# A minibinder for a DUF1330 domain-containing protein

Our target was a bacterial DUF1330 domain-containing protein.

Target sequence: MPAYIVFMREKTLDPSELETYWEKVKGTLDGHQLKVLAAYGKHLTLEGPAVEGVVIAEFPTFAEASDWYESPAYQQAAQHRHNGAIYRGLIVEGL

Starting minibinder: SDRKNLIAFLQQIYDFAKENMSRRPSRKAKRLLEKAKRGEFSSSFKKEFKRLEREMVKANPNTKEAFILIMVMFFR

Structure prediction before any mutation:
């Protein structure tokens, strides 16, 4: 069953740290299969607090999504994401 | 498919540029969109895509992550 990572950026704190994250995240994807389903396209917050944008990525399995997120390379890049913005993130299994 | 994702992304970029930016970025987005729909990926396509990114980020910084993700997926 596929799995979906959903990242919602709630508030930018430091744009330069986000730029560092984006540059570093490229290398973390080597050896992983993913498909970007949405990336900061038009959005409308229906309920709850507004967000600045949303990324949705599909992985072949929940384990593959978890492996990428927990990988040392991604976690090093993610420090810049945490410094750069407040996010809400989750992995969800698909049908 | 990767090509369908690229086309959908370029459509979103064109729509944004048409509504919110000058003619030049909008025409660049339209040109790349039409090339992608026709499957025409010349040696200059990647360079033109990167130039479009620089213009779009000036107007909407939130779009930079999307460009990077599409670049990784399609251009490796």
């Amino acid at each position: 069953m596929p799995a979906y990572i959903v990242f919602m950026r709630e508030k930018t704190l430091d744009p330069s740290e986000l730029e560092t994250y984006w540059e570093k995240v490229k290398g973390t994807l080597d050896g992983h299969q993913l498909k970007v389903l949405a990336a900061y396209g038009k959005h409308l917050t229906l309920e709850g607090p507004a967000v600045e944008g949303v990324v949705i990525a599909e992985f072949p399995t929940f384990a593959e999504a978890s492996d990428w997120y927990e990988s040392p390379a991604y976690q090093q890049a993610a420090q810049h994401r945490h410094n750069g913005a407040i996010y809400r993130g989750l992995i969800v299994e698909g049908l | 498919s990767d090509r369908k994702n690229l086309i959908a992304f370029l459509q979103q970029i064109y729509d944004f540029a048409k509504e919110n930016m000058s003619r030049r970025p909008s025409r660049k987005a339209k040109r790349l969109l039409e090339k992608a729909k026709r499957g025409e990926f010349s040696s200059s396509f990647k360079k033109e895509f990167k130039r479009l990114e620089r213009e779009m980020v000036k107007a909407n910084p939130n779009t930079k992550e999307a460009f990077i993700l599409i670049m990784v997926m399609f251009f490796r």

Every structure and binding outcome here was computed, with no experimental measurement behind it.

## Helix 4 and the end of the chain

In silico, our first substitution, N62D in the binder's helix 4, raised affinity for the target. The asparagine had only brushed the target's R9, Y40 and E52. Aspartate, similar in size but negatively charged, formed a salt bridge with R9 and settled against Y40, which probably explains the gain. Farther away, binder R76 picked up a hydrogen bond to the backbone of target H32. This variant became the template, the design to build on and compare against.

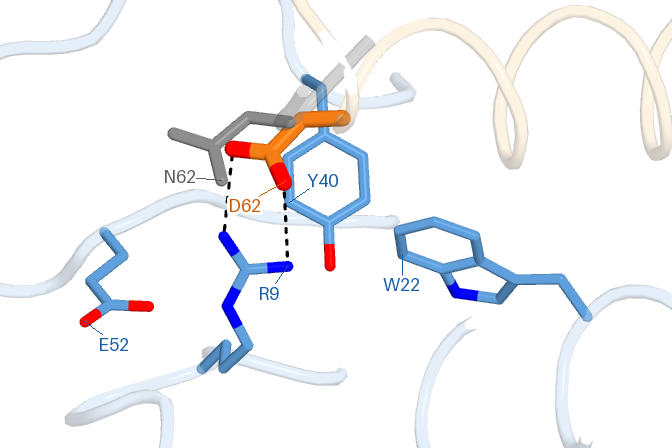
N62D with target R9, Y40 and E52, showing the old side chain in gray, the new one in orange and target residues in blue. In every panel, a dashed line is a polar contact in that particular model; the discussion ignores those that don't recur across predictions.

Consider I68K, which greatly worsened predicted binding. The isoleucine had rested against target W22 and K26, and with lysine there, the binder could not be placed reliably. Swapping a hydrophobic contact for a positive charge beside another lysine was a plausible cause.

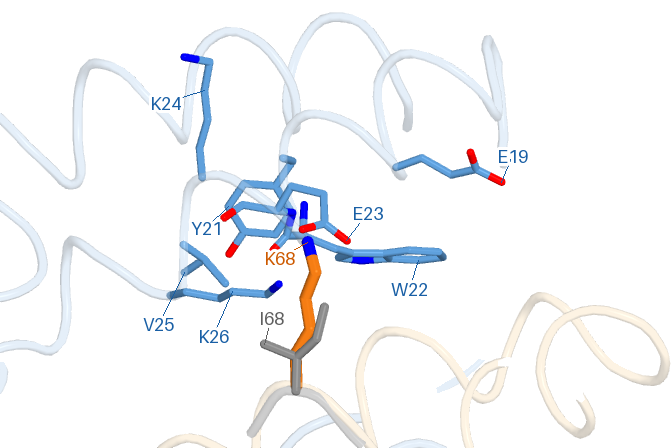
I68K laid onto the template's pose, with target W22, E23 and K26.

Scoring M73Q suggested far better binding. Methionine had lain against K35 and V36 on a target strand. Glutamine kept the K35 contact and hydrogen-bonded to the V36 backbone, so its amide apparently satisfied a polar group that methionine could only cover. Q73 joined D62 in the template.

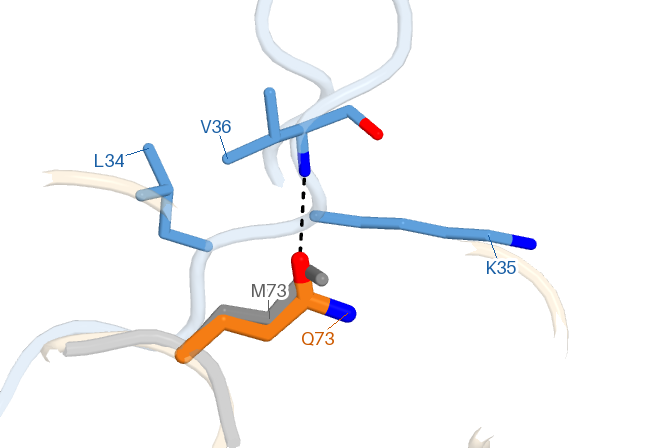
M73Q beside target L34, K35 and V36.

By the model's reckoning, the R76A variant was a weaker binder than the template. From the binder's terminal loop, arginine had donated hydrogen bonds to the backbone of target L29 and H32. Alanine, too short and lacking side-chain donors, made no lasting contact. A new contact between binder V72 and target L34 evidently did not compensate.

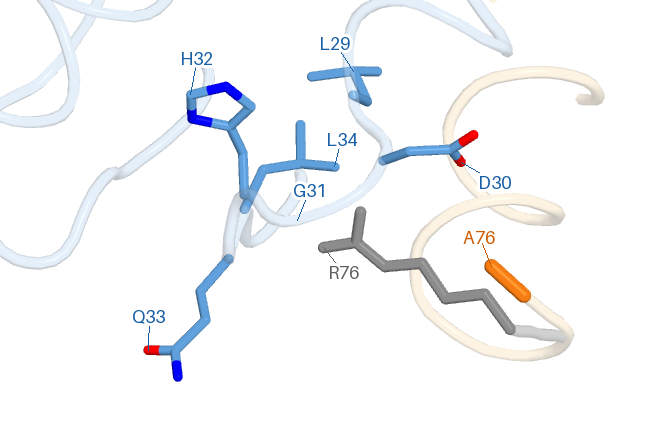
R76A with the target stretch from L29 to L34.

## Around the target's W22, A39 and Y40

The binder was next modified through E65D, and its predicted affinity fell sharply. Glutamate had both leaned on and hydrogen-bonded to target W22 and Y40. Aspartate still touched the rings but lost the bonds, while binder L69 gained contact with target V36. The charge was unchanged, so the shorter reach seemed to be the problem.

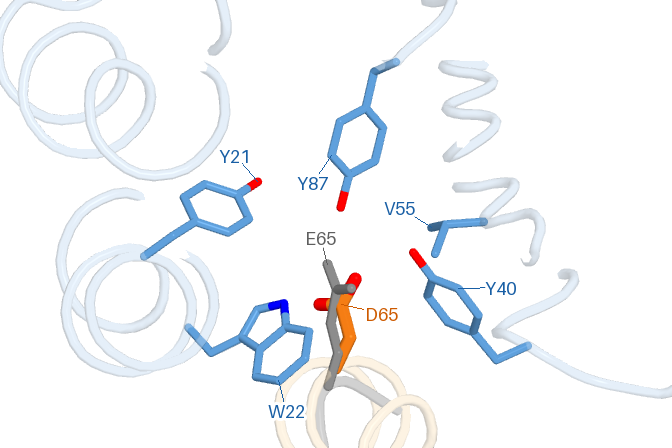
E65D among target W22, Y40 and V55.

For the binder carrying A66L, the modelled association was strongly disfavored relative to the template. Alanine and leucine both sat against target A39, and binder L69 again gained target V36, so the contacts alone did not explain the drop. Perhaps leucine was too bulky for a spot where the helix ran close to the target.

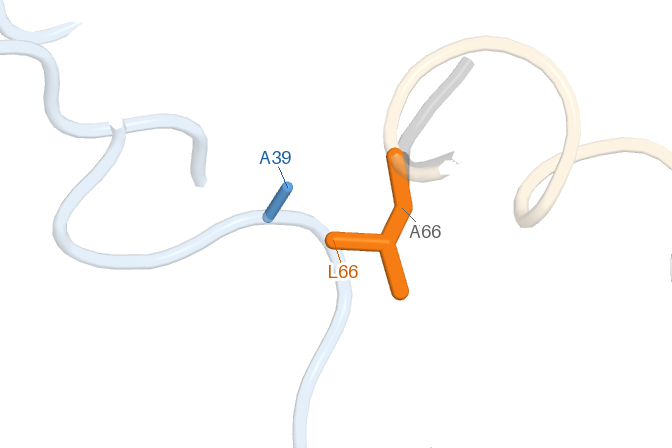
A66L facing target A39.

In silico, I68T lowered affinity for the target. Threonine retained isoleucine's contact with target K26 but lost W22. It is branched like isoleucine, though smaller and more polar. Taken with I68K, this suggested that the tryptophan was best served by a substantial hydrophobic neighbor at position 68.

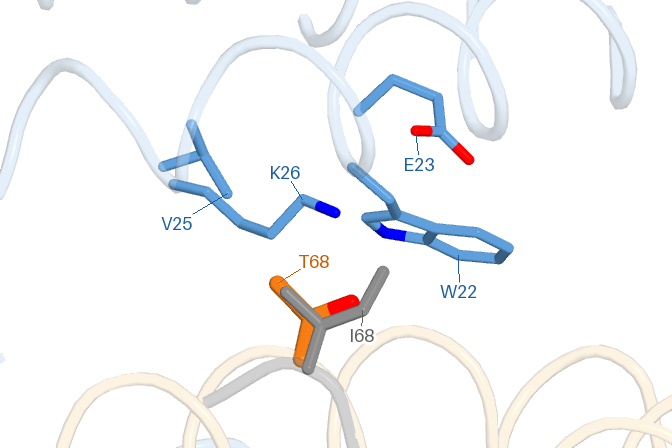
I68T alongside target W22 and K26.

Now consider E65L, which left predicted binding about where it was. Leucine gave up glutamate's hydrogen bonds but stayed against target W22 and Y40 and also reached V55. Elsewhere, binder L69 gained target V36, binder A66 lost target A39, and binder R76 lost its backbone bonds. Added hydrophobic contact may have offset those losses, something aspartate could not offer. The template kept E65.

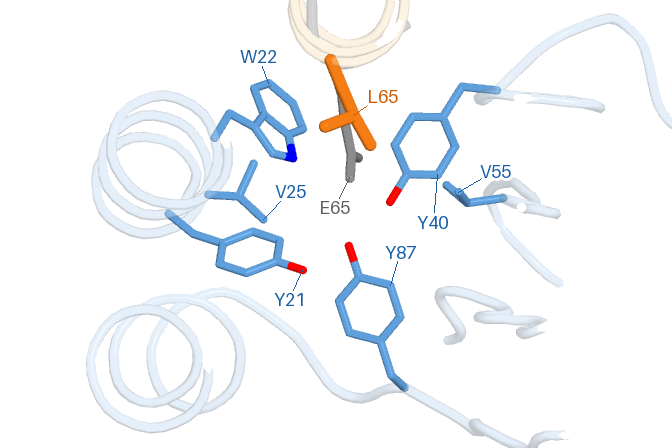
E65L among target W22, Y40 and V55.

## The two ends of helix 4

Scoring R76Y suggested much poorer binding. Arginine's hydrogen bonds to the backbone of target L29 and H32 disappeared, and tyrosine found no stable partner. Size and a hydroxyl were apparently no replacement for a flexible chain tipped with charged donors, though the contacts did not show why the penalty exceeded alanine's.

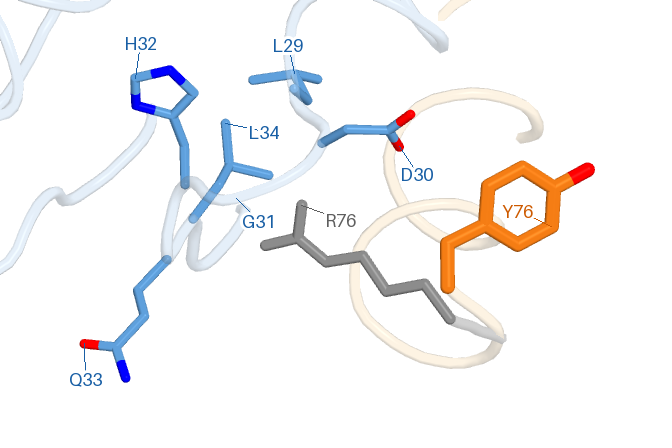
R76Y near target L29, D30, G31 and H32.

By the model's reckoning, the T63Y variant was a stronger binder than the template. Threonine had made no persistent contact, and tyrosine only grazed target Y40. Over in helix 1, however, binder Q12 gained a hydrogen bond to the backbone of target A39, so the benefit may have been partly indirect. Y63 was carried forward with D62 and Q73.

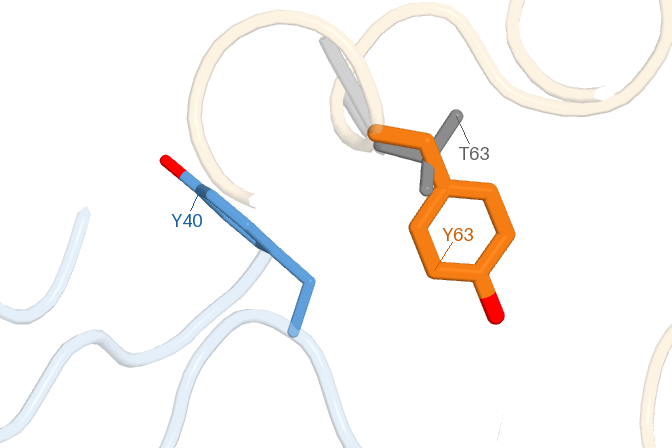
T63Y next to target Y40.

That new template was modified through R76I, and its computed affinity fell. Isoleucine merely skimmed target D30 and could not supply arginine's bonds to the L29 and H32 backbone, the likely weakness shared with alanine and tyrosine. Binder L69 gained contact with target V55, while binder Q12 lost its bond to target A39.

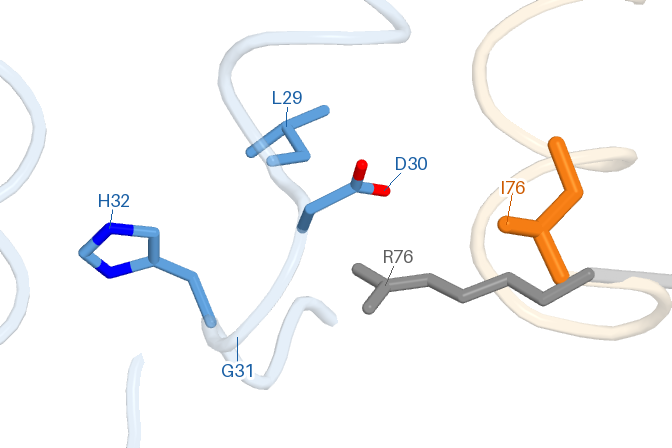
R76I near target L29, D30 and H32.

For the binder carrying D62V, the predicted association was heavily disfavored relative to the template. Valine preserved the contact with target Y40 but forfeited the salt bridge to R9. Once more, binder L69 gained target V55 and binder Q12 lost its hydrogen bond. Read alongside N62D, this pointed to negative charge as the valuable feature here.

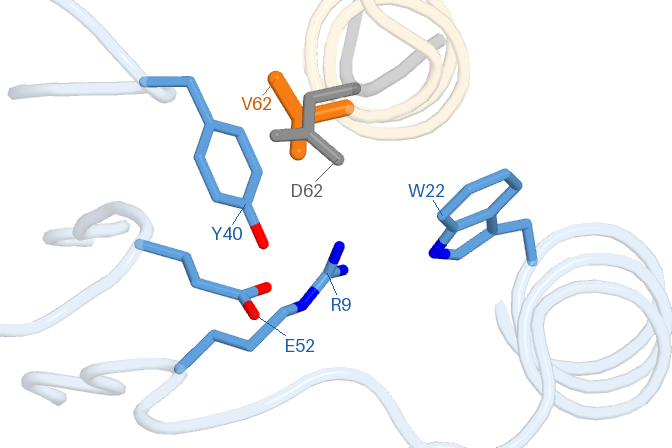
D62V with target R9, Y40 and E52.

## Along the target's L34 to Y40

In silico, L69Y in helix 4 reduced affinity. Leucine had made only glancing contact with target L29, L34, V36 and V55, whereas tyrosine pressed firmly against L29, V36 and V55. Why did closer contact not help? Binder Q12 lost its bond to target A39, and the larger ring may have shifted the helix or brought a hydroxyl into an unwelcoming hydrophobic patch.

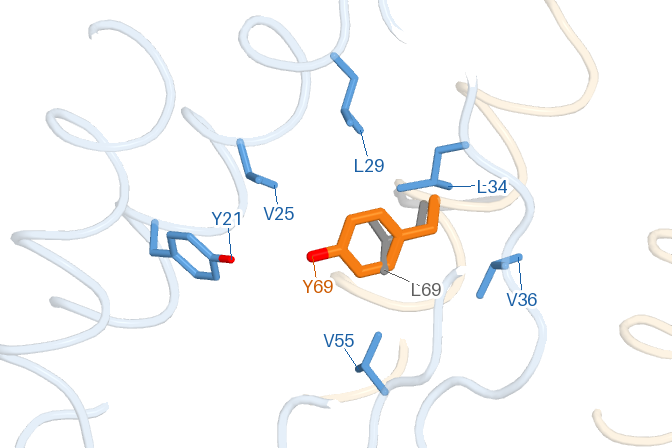
L69Y among target L29, L34, V36 and V55.

Take Y63R, which worsened predicted binding. In place of tyrosine's light touch, arginine lay against target Y40 and hydrogen-bonded to the backbone of A39 and Y40. Those local contacts did not explain the result. Binder Q12 did lose its own bond to A39, so arginine may have displaced an existing partner while paying to immobilize its long side chain.

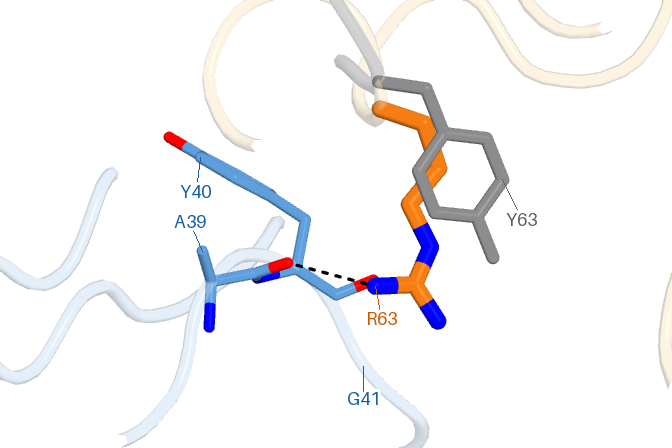
Y63R beside target A39, Y40 and G41.

Scoring I70S suggested poorer binding. Isoleucine had nestled against target V36, which the small, polar serine scarcely reached. Binder Q12 and R76 also lost their bonds to the backbone of target A39 and L29, respectively. The hydrophobic contact may therefore have helped to seat the wider interface.

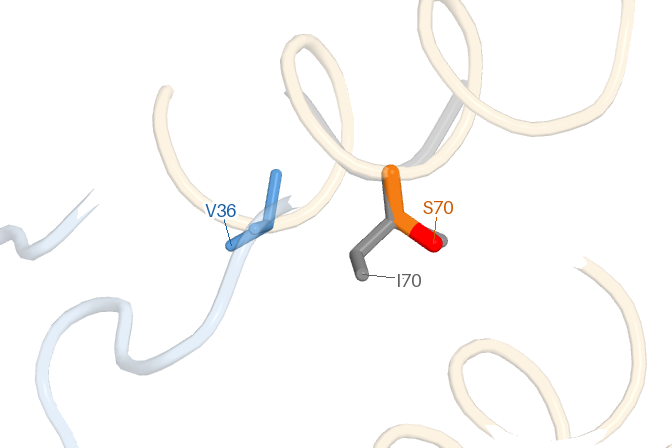
I70S facing target V36.

By the model's reckoning, the A66T variant bound more weakly than the template. Threonine kept alanine's contact with target A39 and added a hydrogen bond to its backbone, but binder Q12 lost its bond to that same residue. With leucine also disfavored, limited room at position 66 seemed the simplest reading.

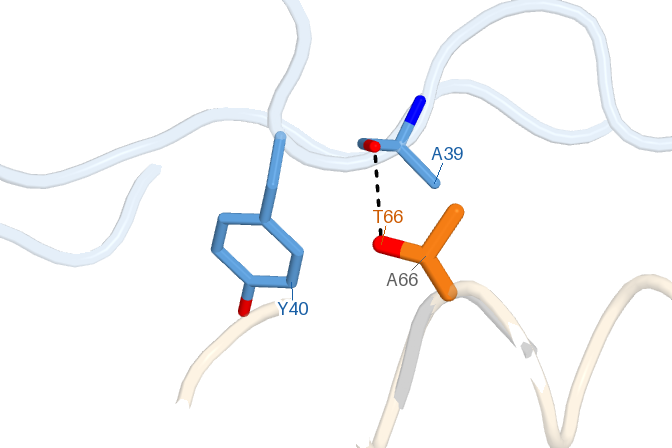
A66T with target A39 and Y40.

When the binder was modified through Q73I, its predicted affinity dropped. Isoleucine spread across target L34, K35 and V36 but could not make glutamine's hydrogen bond to the V36 backbone, and binder R76 lost its bond to target L29. As with methionine, hydrophobic coverage seemed to be worth less here than a well-placed amide.

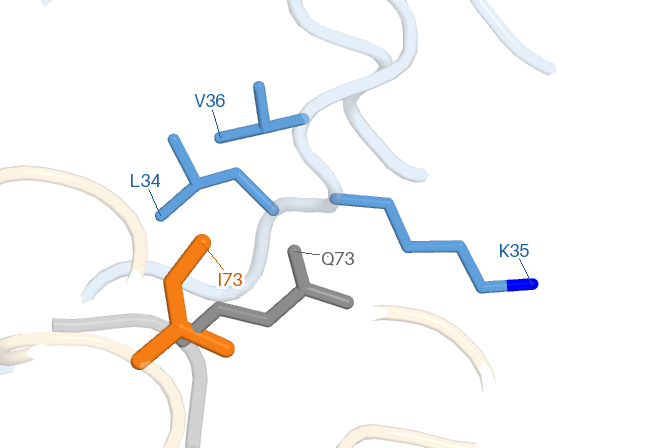
Q73I beside target L34, K35 and V36.

## The whole interface

The best design overall carried N62D, T63Y and M73Q. It was predicted to bind far better than the starting minibinder, and its interface was modelled with confidence.

Final sequence: SDRKNLIAFLQQIYDFAKENMSRRPSRKAKRLLEKAKRGEFSSSFKKEFKRLEREMVKANPDYKEAFILIMVQFFR

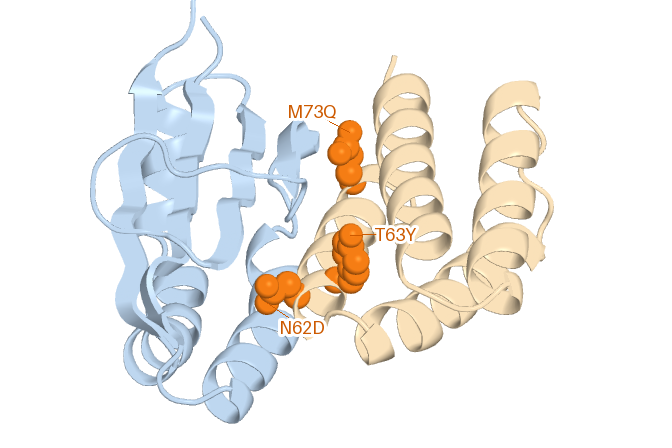
The final complex, with the target in pale blue, the binder in pale orange and the side chains from N62D, T63Y and M73Q as orange spheres.

So what did this target want from a binder? The predictions favored an interface carried by helix 4, with polar anchors at either end. At one end, that meant an aspartate at 62 for target R9. At the other, it meant a glutamine at 73 for the backbone of target V36, and an arginine at 76 for the backbone of target L29 and H32.

Between the anchors, they favored a small alanine at 66, hydrophobic isoleucines at 68 and 70, and leucine over tyrosine at 69. Position 65 accepted either glutamate's hydrogen bonds or leucine's nonpolar contact at target W22 and Y40. Tyrosine did best at 63, possibly by supporting helix 1, where binder N5 and Q12 bonded to the backbone of target V36 and A39.

The predictions argued against removing the anchors, shortening the acid at 65, enlarging 66, or making 68 or 70 polar. They also discouraged chasing extra contacts for their own sake, since a gain at one position often came with a lost hydrogen bond at another.